# Fitting a nanobody to a greasy patch with a charged rim

How does a binder cover exposed aromatic and aliphatic side chains while also accommodating the charges beside them? That is the problem at this site on a nucleotidyltransferase from Bacteroidota, where a helix presents tyrosine, phenylalanine and methionine near several acidic residues.

Target sequence: MELVERNRDQLIELCVNHKVGQLYIFGSALTNQFNESSDMDFLVQFGRIDLLEYFDNYMDFKEQLETLFGRSVDLIENQAIKNPIFRRVIDREKQLIYERKSA

Starting nanobody (VHH): QVQLQESGGGLVQAGGSLRLSCAGSGRLDNDYMIAWFRQAPGKEREFVSSILLKFDATVYRDSVKGRFTIARDNAANAVYLQMNSLKPEDTAVYYCAAGDLKNNARYWGQGTQVTVSS

Backbone model:
Amino acid sequence: MELVERNRDQLIELCVNHKVGQLYIFGSALTNQFNESSDMDFLVQFGRIDLLEYFDNYMDFKEQLETLFGRSVDLIENQAIKNPIFRRVIDREKQLIYERKSA
Amino acid sequence: QVQLQESGGGLVQAGGSLRLSCAGSGRLDNDYMIAWFRQAPGKEREFVSSILLKFDATVYRDSVKGRFTIARDNAANAVYLQMNSLKPEDTAVYYCAAGDLKNNARYWGQGTQVTVSS
Repeated sequence: MELVERNRDQLIELCVNHKVGQLYIFGSALTNQFNESSDMDFLVQFGRIDLLEYFDNYMDFKEQLETLFGRSVDLIENQAIKNPIFRRVIDREKQLIYERKSA
Repeated sequence: QVQLQESGGGLVQAGGSLRLSCAGSGRLDNDYMIAWFRQAPGKEREFVSSILLKFDATVYRDSVKGRFTIARDNAANAVYLQMNSLKPEDTAVYYCAAGDLKNNARYWGQGTQVTVSS
């Protein structure tokens, strides 16, 4: 969480530019086991985005998150989680770090 | 660098089914996102479906949801698109695309024609 707060302004800019509705962090970044070699795990809900642009938007957002935080990022779209056990675990552990305000 | 080979296109009656396959010249491991796009004559290319291989996480265009299924075929080092209940508006050239999430590289196949007759 400290790493997120140090980069808050740039994170917000990336989220706006990539049509992010909500962004959550989960996994080791929320634990005492987080270190310099740890991946960061994000759960994303995109807002209104043309599906024609989806592939490139996802790829670029993931790349720019990796650049921002200087480490590997796992980026999962919220609606793509099908495993109900995994869904429950993520929903319990996740922490909201960005939410798009209404116009 | 990965080269992509689409197969499985063809002519089918409305209501029929086809399975498209996207095979990689190199291993399509967990660092890839595979997507299907299609382009009908005189129209812009449109997204159909994608799969994030690490998590088996799938996304579908609303108009194909419930009719099309994207899945990994590890035995064939491929990703397939099962297309059921086909409609004439599904007629298009279907393209496979791969995103190498580790190296931030993107690759396209040459496309396979799908024609759905009424």

Every structure and outcome here is a model's prediction, with no lab measurement behind it. Residues are numbered sequentially along each chain, not by an antibody scheme. Each variant adds one mutation to the working design, the best binder so far, which is initially the starting nanobody.

## p.Leu101Glu

Binder Leu101, in CDR3, rests against target Met59 and Lys62, and its backbone hydrogen-bonds to that lysine. With glutamate here, the interface is predicted to bind worse.

No reliable pose emerges. Glutamate could in principle pair with the lysine, but losing leucine's nonpolar fit probably costs more.

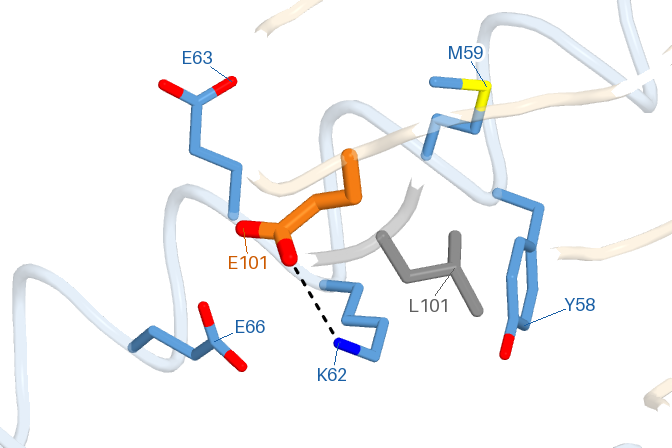
The p.Leu101Glu site, with the old side chain in gray, the new one in orange, and target Tyr58, Met59, Lys62, Glu63 and Glu66 in blue. Here and below, any dashes link polar atoms that lie close in one sampled model; a bond that most other predictions lack is treated as absent in the text.

## p.Met33Arg

In CDR1, binder Met33 nestles among target Tyr54, Phe55 and Tyr58. Predicted engagement of the target wanes when it becomes arginine.

The model cannot place this variant with confidence. A likely reason is that the aromatic cluster suits a neutral side chain, since burying a charge means stripping away its water.

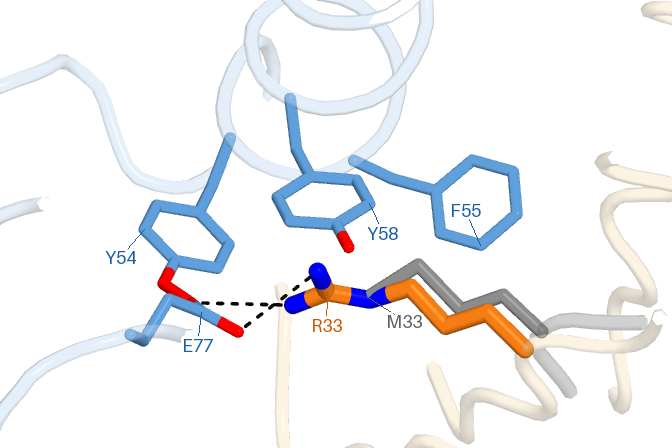
The p.Met33Arg mutation beside target Tyr54, Phe55, Tyr58 and Glu77.

## p.Ala105Arg

Binder Ala105, in CDR3, only grazes target Met59. Computationally, the binder carrying arginine here compares favorably with the working design, and it takes over that role.

Arg105 also just brushes Met59, while its binder neighbor Arg106 gains contact with target Phe55. The benefit may come from a shift in the loop or from added positive charge near an acidic surface; the new residue's own contacts do not explain it.

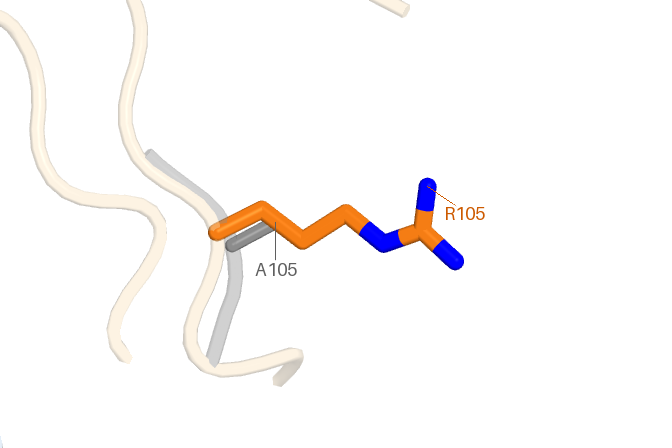
The p.Ala105Arg site, with no target residue near enough to be drawn.

## p.Lys54Arg

Binder Lys54, in CDR2, forms a salt bridge with Asp74 on a target strand. The predicted affinity of the arginine variant comes out behind that of the working design.

Its pose is uncertain. The charge is preserved, so the bulkier, flatter tip of arginine may fit this spot less well than lysine's compact amine.

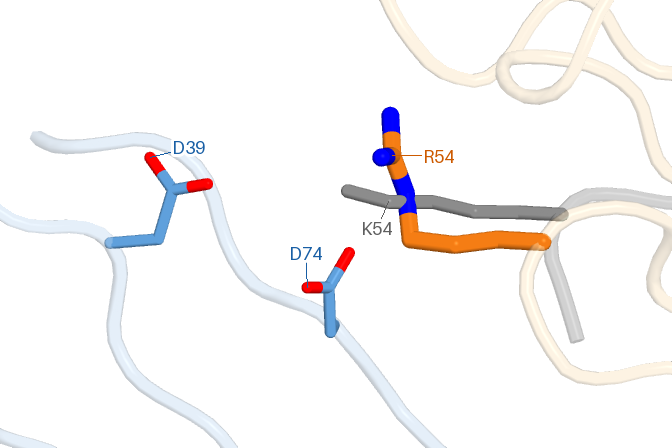
The p.Lys54Arg mutation with target Asp39 and Asp74.

## p.Phe55His

The binder's own Phe55, in CDR2, lies against target Asp74 and Ile76. Versus the working design, the histidine variant is predicted to be the weaker binder.

His55 keeps both contacts and adds a hydrogen bond to Asp74, while binder Arg106 loses touch with target Phe55. The new bond apparently cannot make up for a smaller, more polar ring.

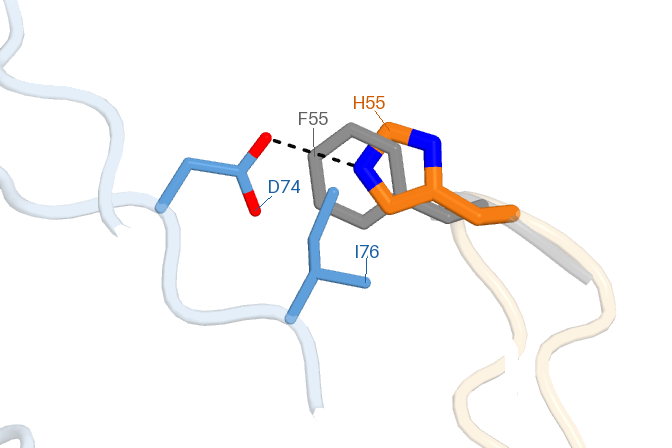
The p.Phe55His mutation against target Asp74 and Ile76.

## p.Leu101Phe

Phenylalanine replaces binder Leu101, the CDR3 residue that meets target Met59 and Lys62. The modelled interface binds worse.

The ring touches both and reaches target Tyr58, but the backbone hydrogen bond to Lys62 disappears. Binder Val59 gains target Tyr54, while binder Leu52 loses target Tyr58 and binder Arg45 loses target Leu52. Together with the glutamate result, this suggests that leucine's shape matters as well as its greasiness.

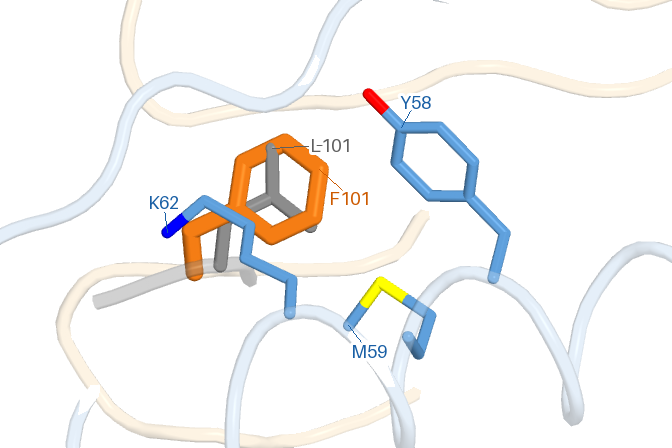
The p.Leu101Phe mutation with target Tyr58, Met59 and Lys62.

## p.Arg106Leu

Binder Arg106, in CDR3, stretches across target Phe55, Asp56 and Met59 and forms a salt bridge with the aspartate. With leucine in its place, predicted engagement falls sharply.

No dependable pose results. Leucine offers nonpolar surface but has neither the reach nor the charge for the salt bridge, which plausibly explains the large loss.

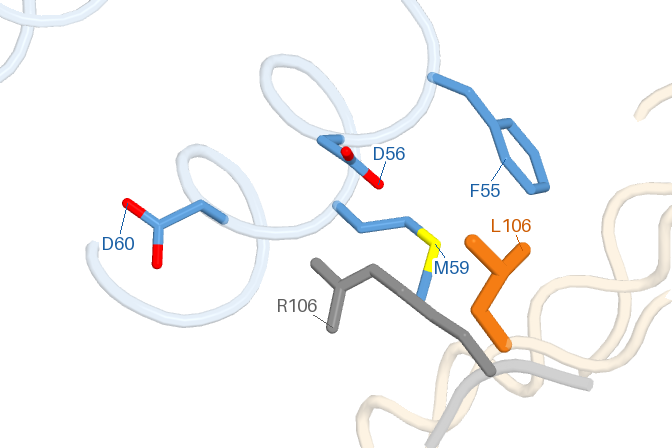
The p.Arg106Leu mutation near target Phe55, Asp56, Met59 and Asp60.

## p.Val59Ala

Binder Val59, in CDR2, makes only glancing contact with target Tyr54, Glu77 and Ala80. Computationally, the alanine variant binds less well than the working design.

Ala59 holds no consistent contact. Binder Phe55 picks up target Phe86, but binder Arg45, Leu52 and Ala97 lose target Leu52, Tyr58 and Phe55, respectively. Even a lightly engaged valine may help seat the surrounding interface.

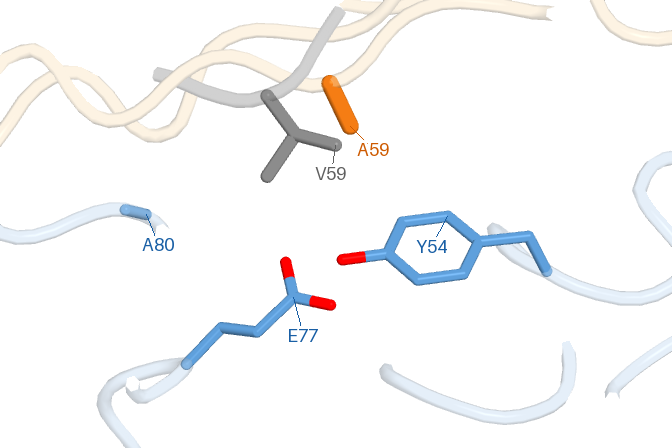
The p.Val59Ala mutation with target Tyr54, Glu77 and Ala80.

## p.Gly99Asp

Binder Gly99, in CDR3, sits just within reach of target Phe55 and Met59. With aspartate here, predicted affinity comes out far behind that of the working design.

The model settles on no clear arrangement. A carboxylate is probably costly beside these nonpolar residues, and the loop may also depend on glycine's backbone freedom.

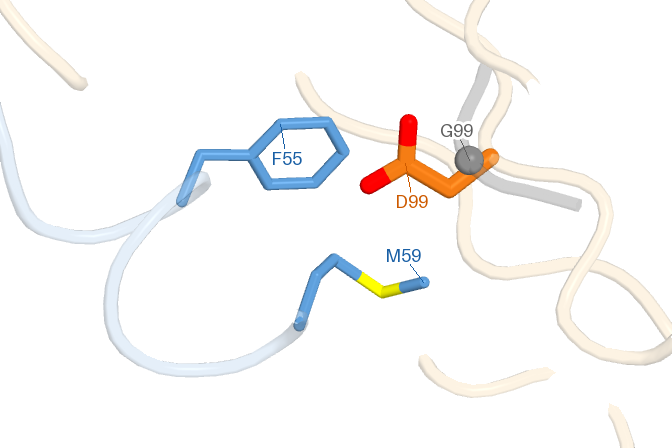
The p.Gly99Asp mutation facing target Phe55 and Met59.

## p.Phe55Met

Methionine replaces the binder's Phe55 ring, which covers target Asp74 and Ile76. Versus the working design, this variant is expected to bind more weakly.

Its placement is unreliable. Hydrophobicity alone seems insufficient here, as a flexible chain may not reproduce the broad, flat face of phenylalanine.

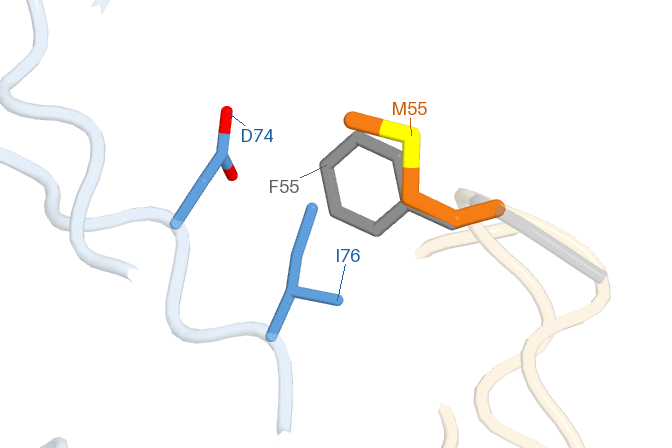
The p.Phe55Met variant laid onto the earlier design's pose, with target Asp74 and Ile76.

## p.Gly99Met

This mutation puts a long nonpolar side chain at binder Gly99, which skims target Phe55 and Met59. The interface is predicted to bind worse.

Met99 presses against both, and binder Thr58 gains a backbone-to-backbone hydrogen bond with target Ala80. However, binder Leu52 loses target Tyr58, and binder Arg106 loses target Met59. Filling this space appears to displace useful contacts.

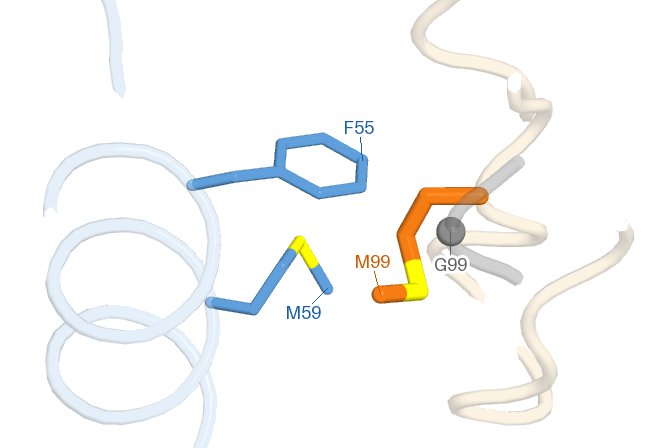
The p.Gly99Met mutation beside target Phe55 and Met59.

## p.Ala57Ile

Binder Ala57, in CDR2, sits against target Ala80. Modelled engagement weakens when it becomes isoleucine.

There is no trustworthy pose to inspect. Two alanines allow the chains to approach closely, and a larger, branched side chain may push them apart.

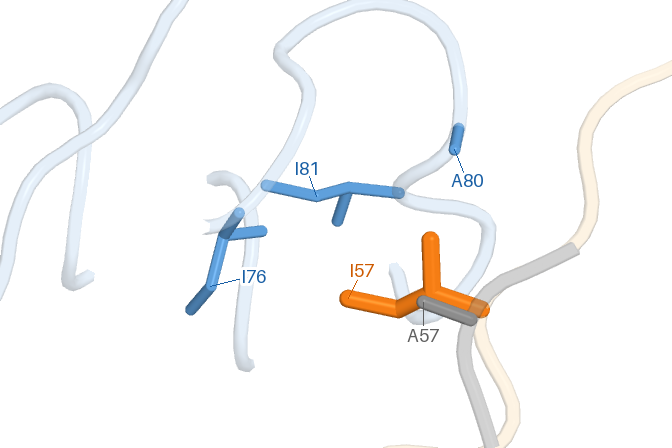
The p.Ala57Ile mutation with target Ile76, Ala80 and Ile81.

## p.Gly99Asn

Asparagine takes the place of binder Gly99, at the edge of target Phe55 and Met59. Computationally, this variant compares very unfavorably with the working design.

Its binding geometry is unresolved. Since asparagine is neutral, charge alone cannot explain the losses at this position. Crowding, made worse by polarity, would fit aspartate, methionine and asparagine alike.

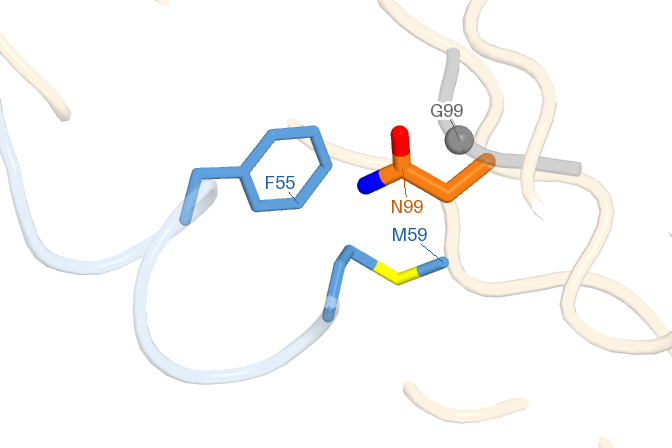
The p.Gly99Asn mutation next to target Phe55 and Met59.

## p.Phe55Asn

Binder Phe55, lying over target Asp74 and Ile76, becomes a small polar asparagine. Set against the working design, its computed affinity comes out behind.

The model offers no firm pose. As with histidine and methionine, the likely cost is the loss of a large nonpolar ring against the target strand.

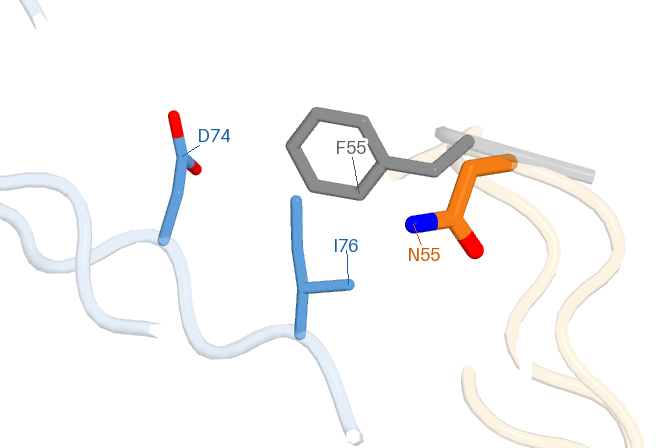
The p.Phe55Asn mutation with target Asp74 and Ile76.

## p.Gly99Lys

Lysine brings length and positive charge to binder Gly99, which lightly touches target Phe55 and Met59. Versus the working design, it is predicted to be a much weaker binder.

The complex cannot be modelled confidently. Despite the acidic residues nearby, this position seems to be a tight, nonpolar spot that tolerates neither sign of charge.

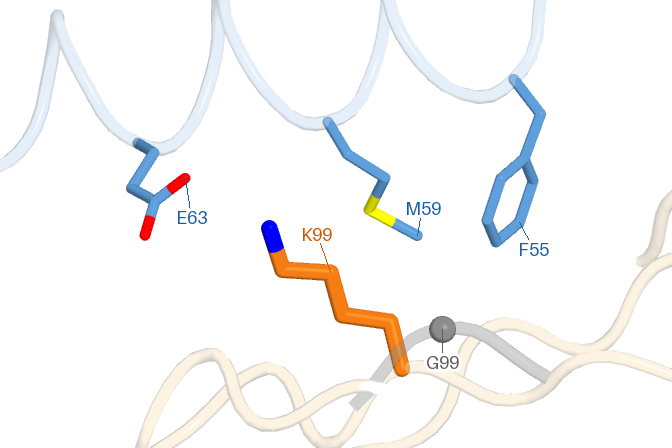
The p.Gly99Lys mutation near target Phe55, Met59 and Glu63.

## p.Met33Glu

Glutamate replaces binder Met33 amid target Tyr54, Phe55 and Tyr58. The predicted interface binds far worse.

No convincing pose appears. Both charges tried here do worse than methionine, consistent with a penalty for burying charge. Repulsion from nearby target Glu77 could explain why glutamate costs more than arginine.

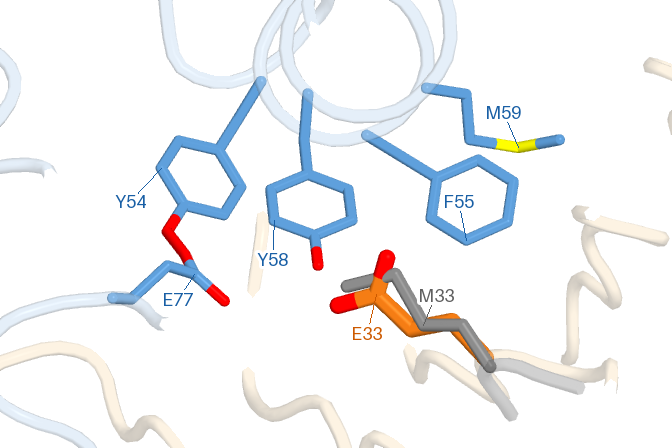
The p.Met33Glu mutation among target Tyr54, Phe55, Tyr58, Met59 and Glu77.

## p.Leu52Ile

Binder Leu52, in CDR2, leans on target Tyr58. With its isomer isoleucine, predicted engagement intensifies greatly, and the mutation joins p.Ala105Arg in the working design.

Ile52 still meets Tyr58. Binder Phe37 gains target Leu52 and binder Val59 gains target Tyr54, while binder Arg45 and Arg106 lose target Leu52 and Phe55, respectively. Branching closer to the backbone may seat the hydrophobic face better, though the contacts do not fully explain so large a gain.

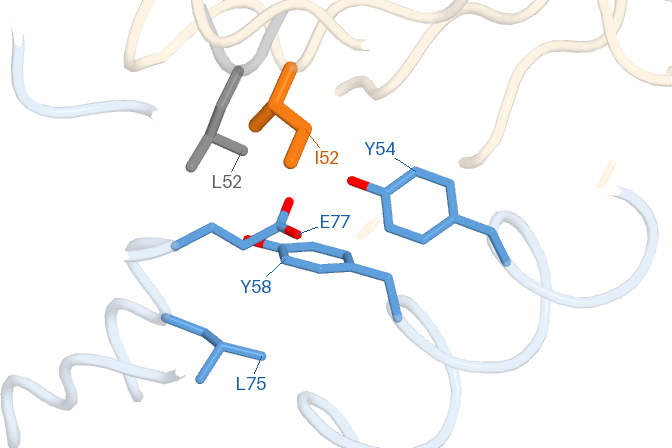
The p.Leu52Ile mutation with target Tyr54, Tyr58, Leu75 and Glu77.

## p.Asn104His

Binder Asn104, in CDR3, touches target Glu63 and hydrogen-bonds to it. Computationally, the histidine variant binds better than the working design, so this mutation is also carried forward.

His104 stays against Glu63 but hydrogen-bonds to target Glu66 instead, and binder Phe55 gains contact with target Leu75. The ring probably helps by engaging both glutamates at once.

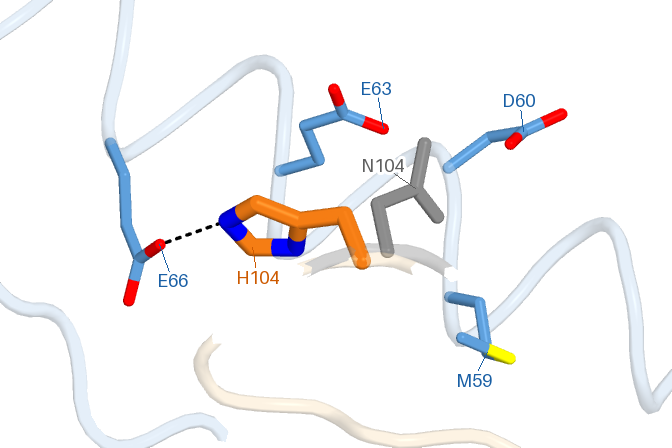
The p.Asn104His mutation near target Met59, Asp60, Glu63 and Glu66.

## p.Arg106Asn

In the current working design, binder Arg106 lies along target Phe55 and Met59 and pairs with target Asp56. The predicted affinity of the asparagine variant comes out far behind.

Asn106 hydrogen-bonds to Asp56 and still touches Met59, but no longer reaches target Phe55. Binder Phe55 also loses target Leu75. As with leucine, a shorter neutral residue seems unable to replace arginine's combination of charge and length.

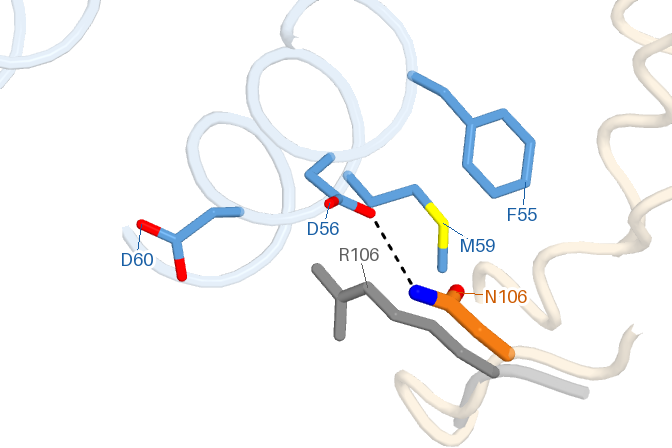
The p.Arg106Asn mutation with target Phe55, Asp56, Met59 and Asp60.

## The resulting design

The best design overall carries p.Leu52Ile, p.Asn104His and p.Ala105Arg. It is predicted to bind far better than the starting nanobody, and its interface is modelled with confidence.

Final sequence: QVQLQESGGGLVQAGGSLRLSCAGSGRLDNDYMIAWFRQAPGKEREFVSSIILKFDATVYRDSVKGRFTIARDNAANAVYLQMNSLKPEDTAVYYCAAGDLKNHRRYWGQGTQVTVSS

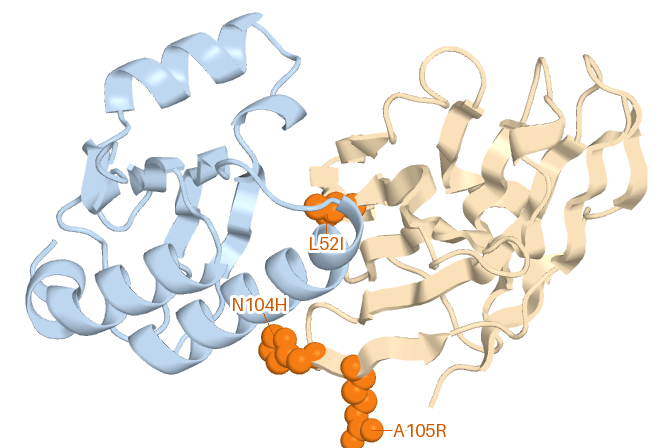
The whole final complex, with the target in pale blue, the binder in pale orange, and side chains that differ from the start as orange spheres.

## What this target wants

The predictions favor a closely fitted nonpolar surface over target Tyr54, Phe55, Tyr58 and Met59. Binder Met33, Ile52, Val59 and Leu101 supply much of it, with isoleucine strongly preferred to leucine at position 52. Binder Ala35, Phe37, Phe47 and Ala97 also contact the target's hydrophobic face, though no variant tests them. Toward the neighboring strand, the favored residues are phenylalanine at binder position 55, over target Asp74, Leu75 and Ile76, and a small alanine at position 57, facing target Ala80.

Around the acidic rim, the predictions favor specific partners: binder Arg106 for target Asp56, binder Lys54 for target Asp74, and binder His104 for target Glu63 and Glu66. Arginine is also preferred to alanine at binder position 105, despite little direct contact.

On the binder, the predictions argue against charge at position 33, glutamate or an aromatic ring at 101, extra bulk at 57, trimming Val59, and shorter neutral residues at 106. They favor leaving Gly99 alone, and above all keeping polar side chains out of that spot. An added hydrogen bond or contact does not by itself improve predicted binding, so judge each one alongside the packing it displaces.